User: The surface to be covered is a patch of helix, strand and adjoining loops on a nucleotidyltransferase family protein from Caulobacter. The binder is a nanobody.

Target: MTLDEALTKLRAAKPLLDRYGVARVGVFGSTARGEAGPDSDVDVLVEFAPEKHPGLDFFRLQDDLANVLASEIDLVTPDGLHRLVRDRVLREVAYA

Starting nanobody: EVQLVESGGGLVKPGGSLRLSCAASGFTIIGANMAWFRQAPGKEREFVSAIVGLFFLLYADSVKGRFTISRDNAKNSLYLQMNSLRAEDTAVYYCARVVRKVVSGRPTTEFYWGQGTLVTVSS

The predicted pose of the binder on its target:
């Protein structure tokens, strides 16, 4: 999946993202760098609105976004990233 | 056969610390999605913490800054370090393997639970 395809599908999924309280969504990793192979997962970063807590909704959102992208995804939040990789991820993320 | 066996629960005073362990067998925990949940009497089972993939950690807001999830790949074990314990942390704590499957064309998350270990925080 190309970066442009992923971003287009994520933009179209705004009603779903709004139901989960997602303020922003982006793509990072190999898809964002143009290095994705045919079997690559799509790395997705979400920022929840300040009053939202992921809990079980994190896993439900991951399932729903995998369906939207018709691909396996790895879902993360900025504060859940290991600090050694956080800056790199935030530099490369392409927001929808 | 996949098995998850929790241990390390017990009675601890408020402000104390406790470390829970979860020994996994039948699969390797490296790269697996693993979680801790808890259930107080008369309440629904609630999320505590998770390791997702290799590097992503999640914590419930109520435990953030006090609890630390980790794993030891050599021992195939998941841990929950619980510091600054409060009475409201009293619960049965469950280790879980979180498995993503496609069922009838739909992405689905399934949980495989251990038997639980009781943590009591009381004066």
């Amino acid at each position: 999946m190309t970066l442009d395809e992923a971003l287009t599908k994520l933009r179209a999924a705004k009603p779903l993202l709004d139901r989960y309280g997602v303020a922003r969504v982006g793509v990072f990793g190999s898809t964002a760098r143009g290095e994705a192979g045919p079997d690559s997962d799509v790395d997705v970063l979400v920022e929840f609105a300040p009053e939202k807590h992921p809990g079980l909704d994190f896993f439900r959102l991951q399932d729903d976004l995998a369906n939207v992208l018709a691909s396996e995804i790895d879902l993360v939040t900025p504060d859940g990233l290991h600090r050694l990789v956080r800056d790199r991820v935030l530099r490369e993320v392409a927001y929808a | 056969e996949v098995q998850l066996v929790e241990s390390g629960g017990g009675l601890v005073k408020p402000g104390g610390s406790l470390r829970l362990s979860c020994a996994a067998s039948g699969f390797t925990i490296i790269g697996a999605n693993m979680a801790w949940f808890r259930q107080a009497p008369g309440k629904e089972r609630e999320f505590v913490s998770a390791i997702v993939g290799l590097f992503f950690l999640l914590y419930a807001d109520s435990v953030k800054g006090r609890f630390t999830i980790s794993r030891d790949n050599a021992k195939n074990s998941l841990y929950l370090q619980m510091n600054s314990l409060r009475a409201e942390d009293t619960a049965v704590y469950y280790c879980a393997r979180v498995v993503r499957k496609v069922v009838s064309g739909r992405p689905t998350t399934e949980f495989y639970w251990g038997q639980g270990t009781l943590v009591t925080v009381s004066s």

Model: The structures and outcomes here all come from computational prediction, so real binding may differ. Residues are numbered sequentially along each chain, not by an antibody scheme.

User: The first step changes the binder's phenylalanine 55 to tyrosine, in CDR2. The starting design has no reliable placement on the target, so its contacts are unknown. Weaker or stronger?

Model: Neither, by prediction. The added hydroxyl leaves the placement uncertain, and the starting design remains the running best.

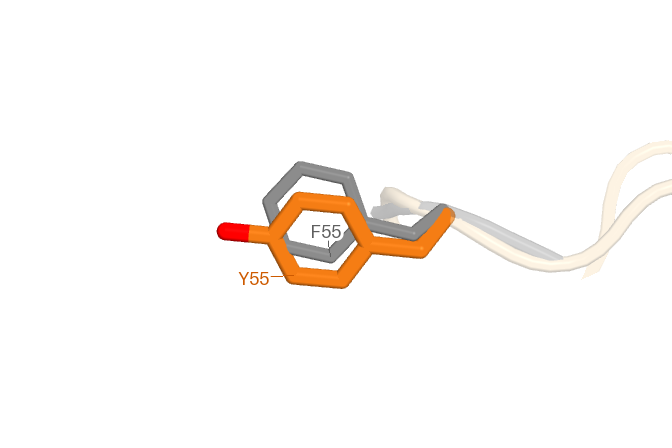
Phenylalanine 55 to tyrosine, with the old side chain gray and the new orange; target residues, blue in other close-ups, are too distant to appear. In every panel, a dashed line is a polar contact in that particular model; the discussion ignores those that don't recur across predictions.

User: Next door, with contacts equally unknown, does phenylalanine 56 to arginine enhance affinity over the running best?

Model: No, predicted affinity is diminished, so Phe56 stays. The placement is still unresolved, though a charge may be unwelcome in place of this hydrophobic ring.

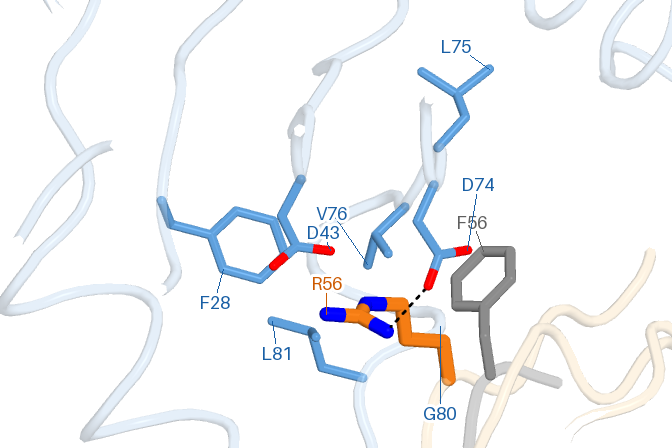
Phenylalanine 56 to arginine, with target residues including Phe28, Asp74, Val76 and Leu81.

User: In CDR3, also without known contacts: gain, loss or no change from phenylalanine 111 to leucine?

Model: No change is predicted, and there are no dependable contacts to interpret. Phe111 stays.

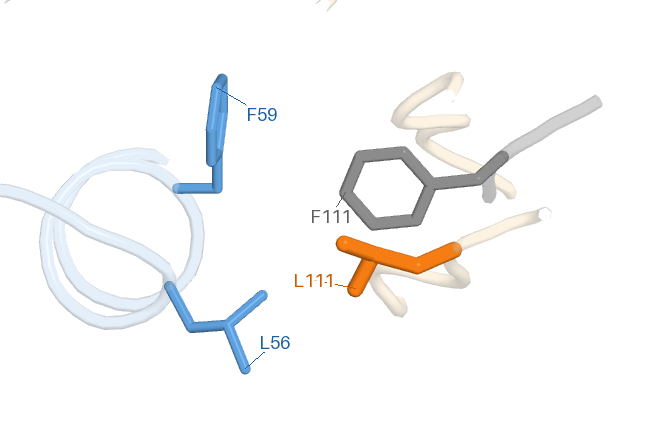
Phenylalanine 111 to leucine, with target Leu56 and Phe59.

User: Weaker or stronger with proline 107 to phenylalanine, another CDR3 position whose partners are unknown?

Model: Stronger, as modelled, and this becomes the running best. The binder now has a defined placement, with Phe107 against target Ala66, Asn67, Ser71 and Glu72 and its backbone hydrogen-bonded to Asn67. The ring probably anchors CDR3 at the end of the target helix, and removing proline may also free the backbone.

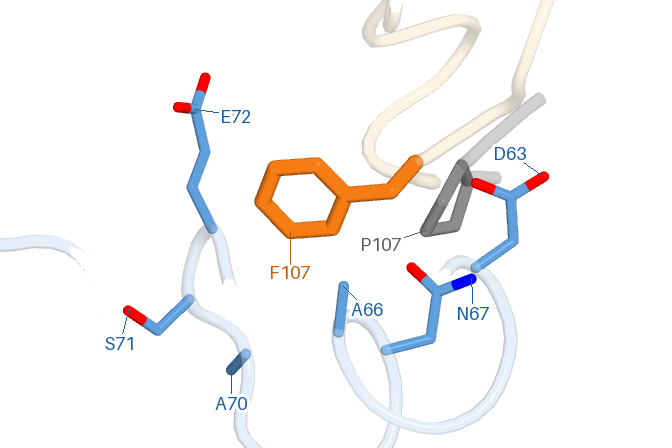
Proline 107 to phenylalanine, with target residues including Ala66, Asn67, Ser71 and Glu72.

User: Val98 in CDR3 rests against target Phe59. Does valine 98 to tyrosine enhance affinity?

Model: No, computed affinity is diminished, so valine stays. Tyrosine meets the same Phe59 without finding new partners, and its bulk may crowd the interface.

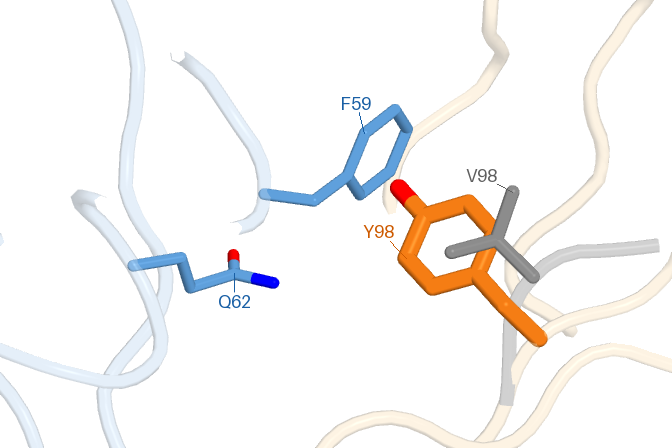
Valine 98 to tyrosine, with target Phe59 and Gln62.

User: Arg100 in CDR3 lies against target Gln62, hydrogen-bonding to it and to the backbone of target Ile73. Gain, loss or no change from arginine 100 to lysine?

Model: A predicted gain, which is carried forward. Lysine keeps the Ile73 bond, lies along target Glu72 and forms salt bridges with it and target Asp74. These charge pairs seem to outweigh losing the Gln62 contacts and the packing of binder Arg106 against target Asn67.

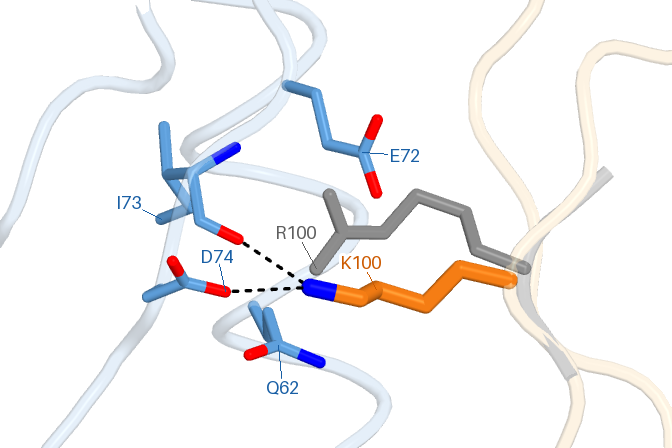
Arginine 100 to lysine, with target Gln62, Glu72, Ile73 and Asp74.

User: This step combines arginine 106 to methionine, phenylalanine 107 to leucine and phenylalanine 111 to leucine, all in CDR3. Arg106 grazes target Asn67, Phe107 covers target Ala66, Asn67 and Ala70 through Glu72, and Phe111 meets target Leu56 and Phe59. Weaker or stronger?

Model: Far weaker in the prediction, so none is kept. The binder loses its defined placement. Removing the ring at 107 is a plausible cause, but this step cannot separate the substitutions.

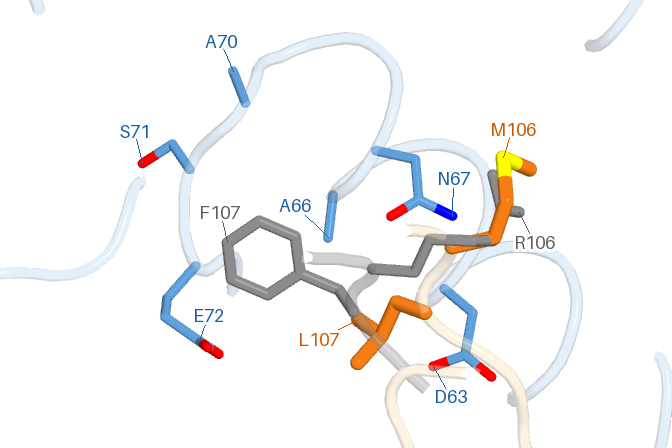
Phenylalanine 107 to leucine and arginine 106 to methionine, with target residues including Ala66, Asn67 and Glu72.

User: Thr108 in CDR3 only brushes target Asp63. Does threonine 108 to valine enhance affinity?

Model: No, expected affinity is comparable, and threonine stays. Valine makes the same faint contact, suggesting that the hydroxyl contributes little.

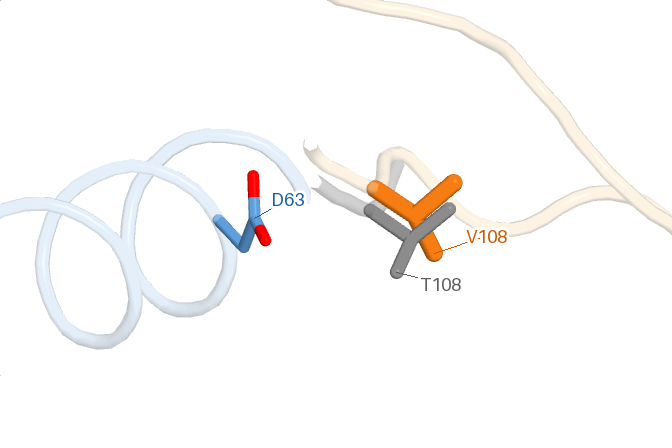
Threonine 108 to valine, with target Asp63.

User: At that same marginal contact, gain, loss or no change from threonine 108 to tryptophan?

Model: No change is computed, so it is not adopted. Even this large ring only skims target Asp63, probably because the side chain points away from the interface.

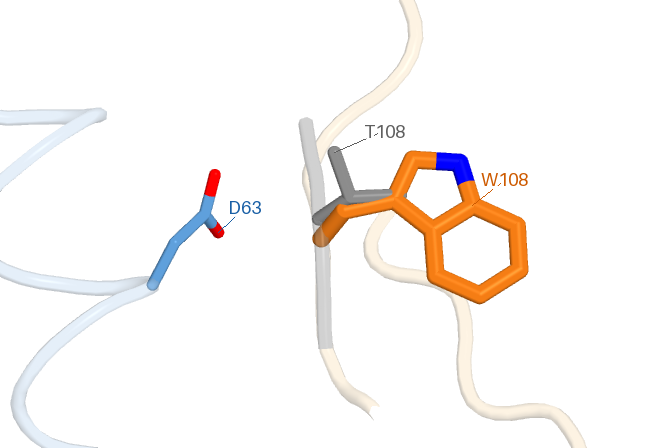
Threonine 108 to tryptophan, with target Asp63.

User: Binder Phe107 still covers target Ala66, Asn67 and Ala70 through Glu72. Weaker or stronger with phenylalanine 107 to glutamate?

Model: Far weaker, as predicted binding goes, so Phe107 stays. The placement becomes uncertain again. Glutamate gives up the broad nonpolar face and may be repelled by target Glu72.

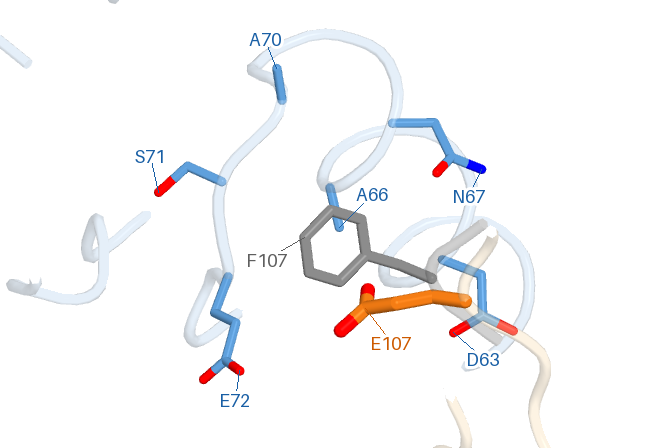
Phenylalanine 107 to glutamate, with target residues including Asp63, Ala66, Asn67 and Glu72.

User: Now phenylalanine 55 to tyrosine, phenylalanine 56 to leucine and valine 98 to alanine come together. Phe55 contacts target His82, with a hydrogen bond between their backbones. Phe56 sits against target Phe58, Val76, Thr77, Gly80 and Leu81, and Val98 against target Phe59. Is affinity enhanced?

Model: Yes, predicted affinity is enhanced, and all three enter the running best. Tyr55 only grazes target Gly80, Leu81 and His82. Binder Leu56 keeps the old partners except Thr77, Ala98 still meets Phe59, and binder Val52 newly reaches target Phe58 and Phe59. Smaller side chains may let the hydrophobic surfaces settle closer, though no single substitution can take the credit.

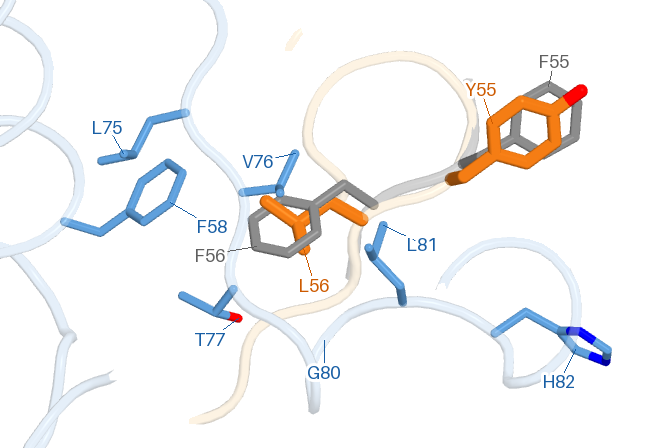
Phenylalanine 56 to leucine and phenylalanine 55 to tyrosine, with target residues including Phe58, Val76, Leu81 and His82.

User: In this background, binder Thr108 still brushes target Asp63. Gain, loss or no change from threonine 108 to valine?

Model: Again no predicted change. The contact remains slight, and threonine stays.

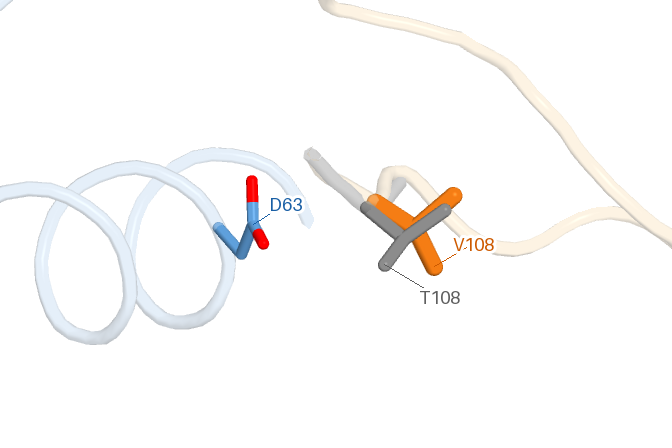
Threonine 108 to valine, shown with target Asp63.

User: Ile30 in CDR1 has no consistent contact with the target. Weaker or stronger with isoleucine 30 to serine?

Model: Neither, as modelled, so isoleucine stays. Serine finds no lasting partner either. Binder Tyr55 picks up contact with target Val85, without evident benefit.

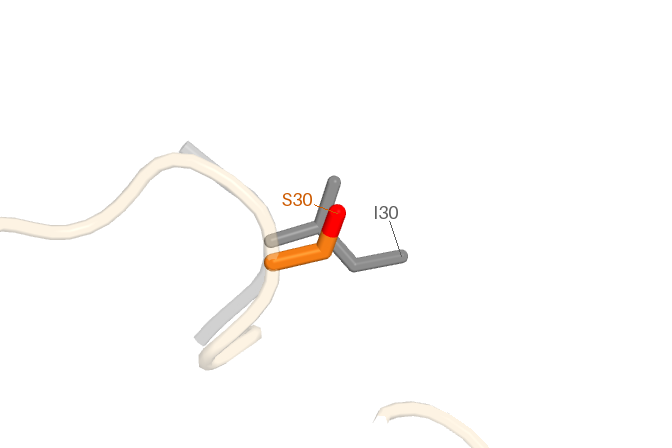
Isoleucine 30 to serine, with no target residue near enough to show.

User: Val103 in CDR3 also lacks a stable target partner. Does valine 103 to isoleucine enhance affinity?

Model: No, computed affinity is comparable, and valine stays. Isoleucine also fails to engage the target, so its extra carbon probably has nothing to bury against.

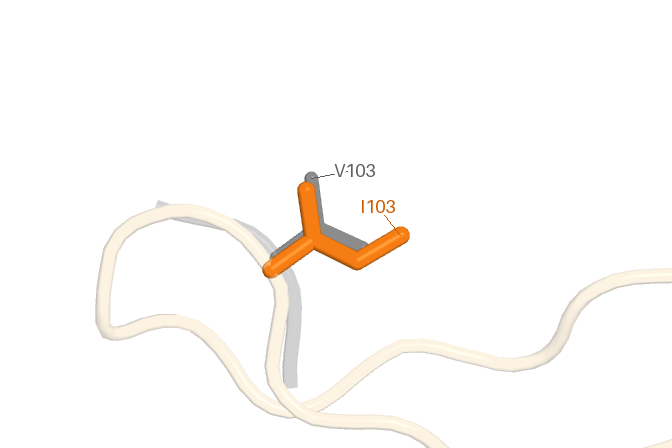
Valine 103 to isoleucine, with no target residue close enough to draw.

User: Binder Tyr55 lightly touches target Gly80, Leu81 and His82. Gain, loss or no change from tyrosine 55 to arginine?

Model: No change is expected, and tyrosine stays. Arginine skims the same residues, which suggests a tolerant position at the rim.

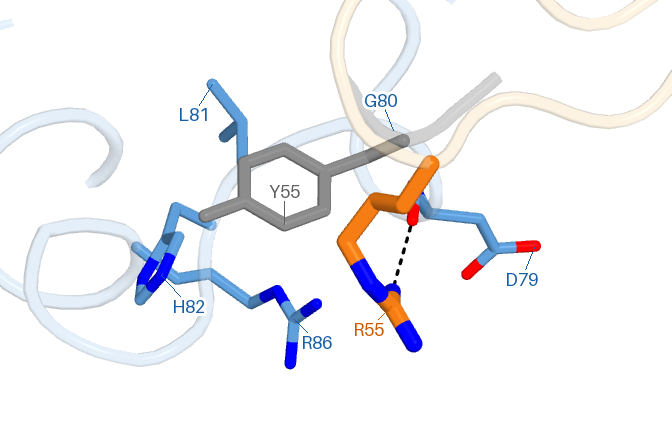
Tyrosine 55 to arginine, with the old binder overlaid on the new pose beside target Asp79, Gly80, Leu81, His82 and Arg86.

User: Consider tyrosine 55 to methionine, leucine 56 to phenylalanine and phenylalanine 111 to proline together. Tyr55 skims that same loop, binder Leu56 meets target Phe58, Val76, Gly80 and Leu81, and Phe111 meets target Leu56 and Phe59. Weaker or stronger?

Model: Far weaker by prediction, so the running best stands. Met55 contacts target Val85, and Phe56 shifts to target Phe28 while keeping Val76 and Leu81. Pro111 retains only Phe59, and binder Val52 loses target Phe58 and Phe59. Disrupted packing around those two rings probably explains the drop, though the blame cannot be assigned to one substitution.

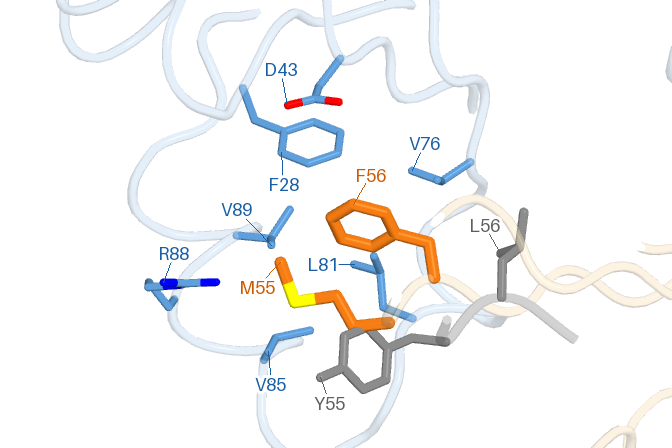
Leucine 56 to phenylalanine and tyrosine 55 to methionine, with target residues including Phe28, Val76, Leu81 and Val85.

User: Which design is best overall?

Model: The one carrying Tyr55, Leu56, Ala98, Lys100 and Phe107. It is predicted to bind far better than the start, with moderate confidence in the modelled interface.

Its sequence: EVQLVESGGGLVKPGGSLRLSCAASGFTIIGANMAWFRQAPGKEREFVSAIVGLYLLLYADSVKGRFTISRDNAKNSLYLQMNSLRAEDTAVYYCARAVKKVVSGRFTTEFYWGQGTLVTVSS

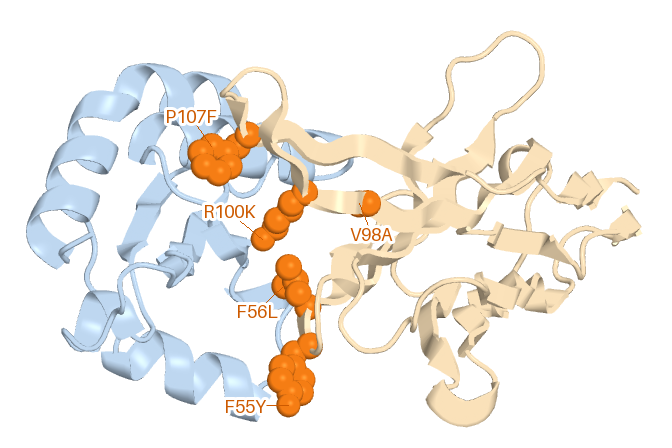
The whole final complex, with the target pale blue, the binder pale orange and side chains that differ from the start as orange spheres.

User: What does this target want from a binder?

Model: The predictions favor phenylalanine at binder position 107, against the target's helix end and loop from Ala66 to Glu72, and lysine at 100, beside the target's acidic Glu72 and Asp74. They also favor hydrophobic cover for target Leu56, Phe58, Phe59, Val76 and Leu81, supplied by binder Phe37, Val52, Leu56, Leu58, Ala98 and Phe111. The gain with leucine at 56 and alanine at 98 appears only in combination with Tyr55.

Untested polar contacts surround this core: binder Leu57 with target Gly80 through their backbones, Asp61 with target His53, Lys64 with target Asp79, and Thr109 with target Asp63. Binder positions 30, 55, 103 and 108 tolerate the single substitutions tried.

The predictions argue against glutamate at 107, arginine at 56 and bulky tyrosine at 98, and they call for caution with combined changes that remove the binder's rings at 107 or 111.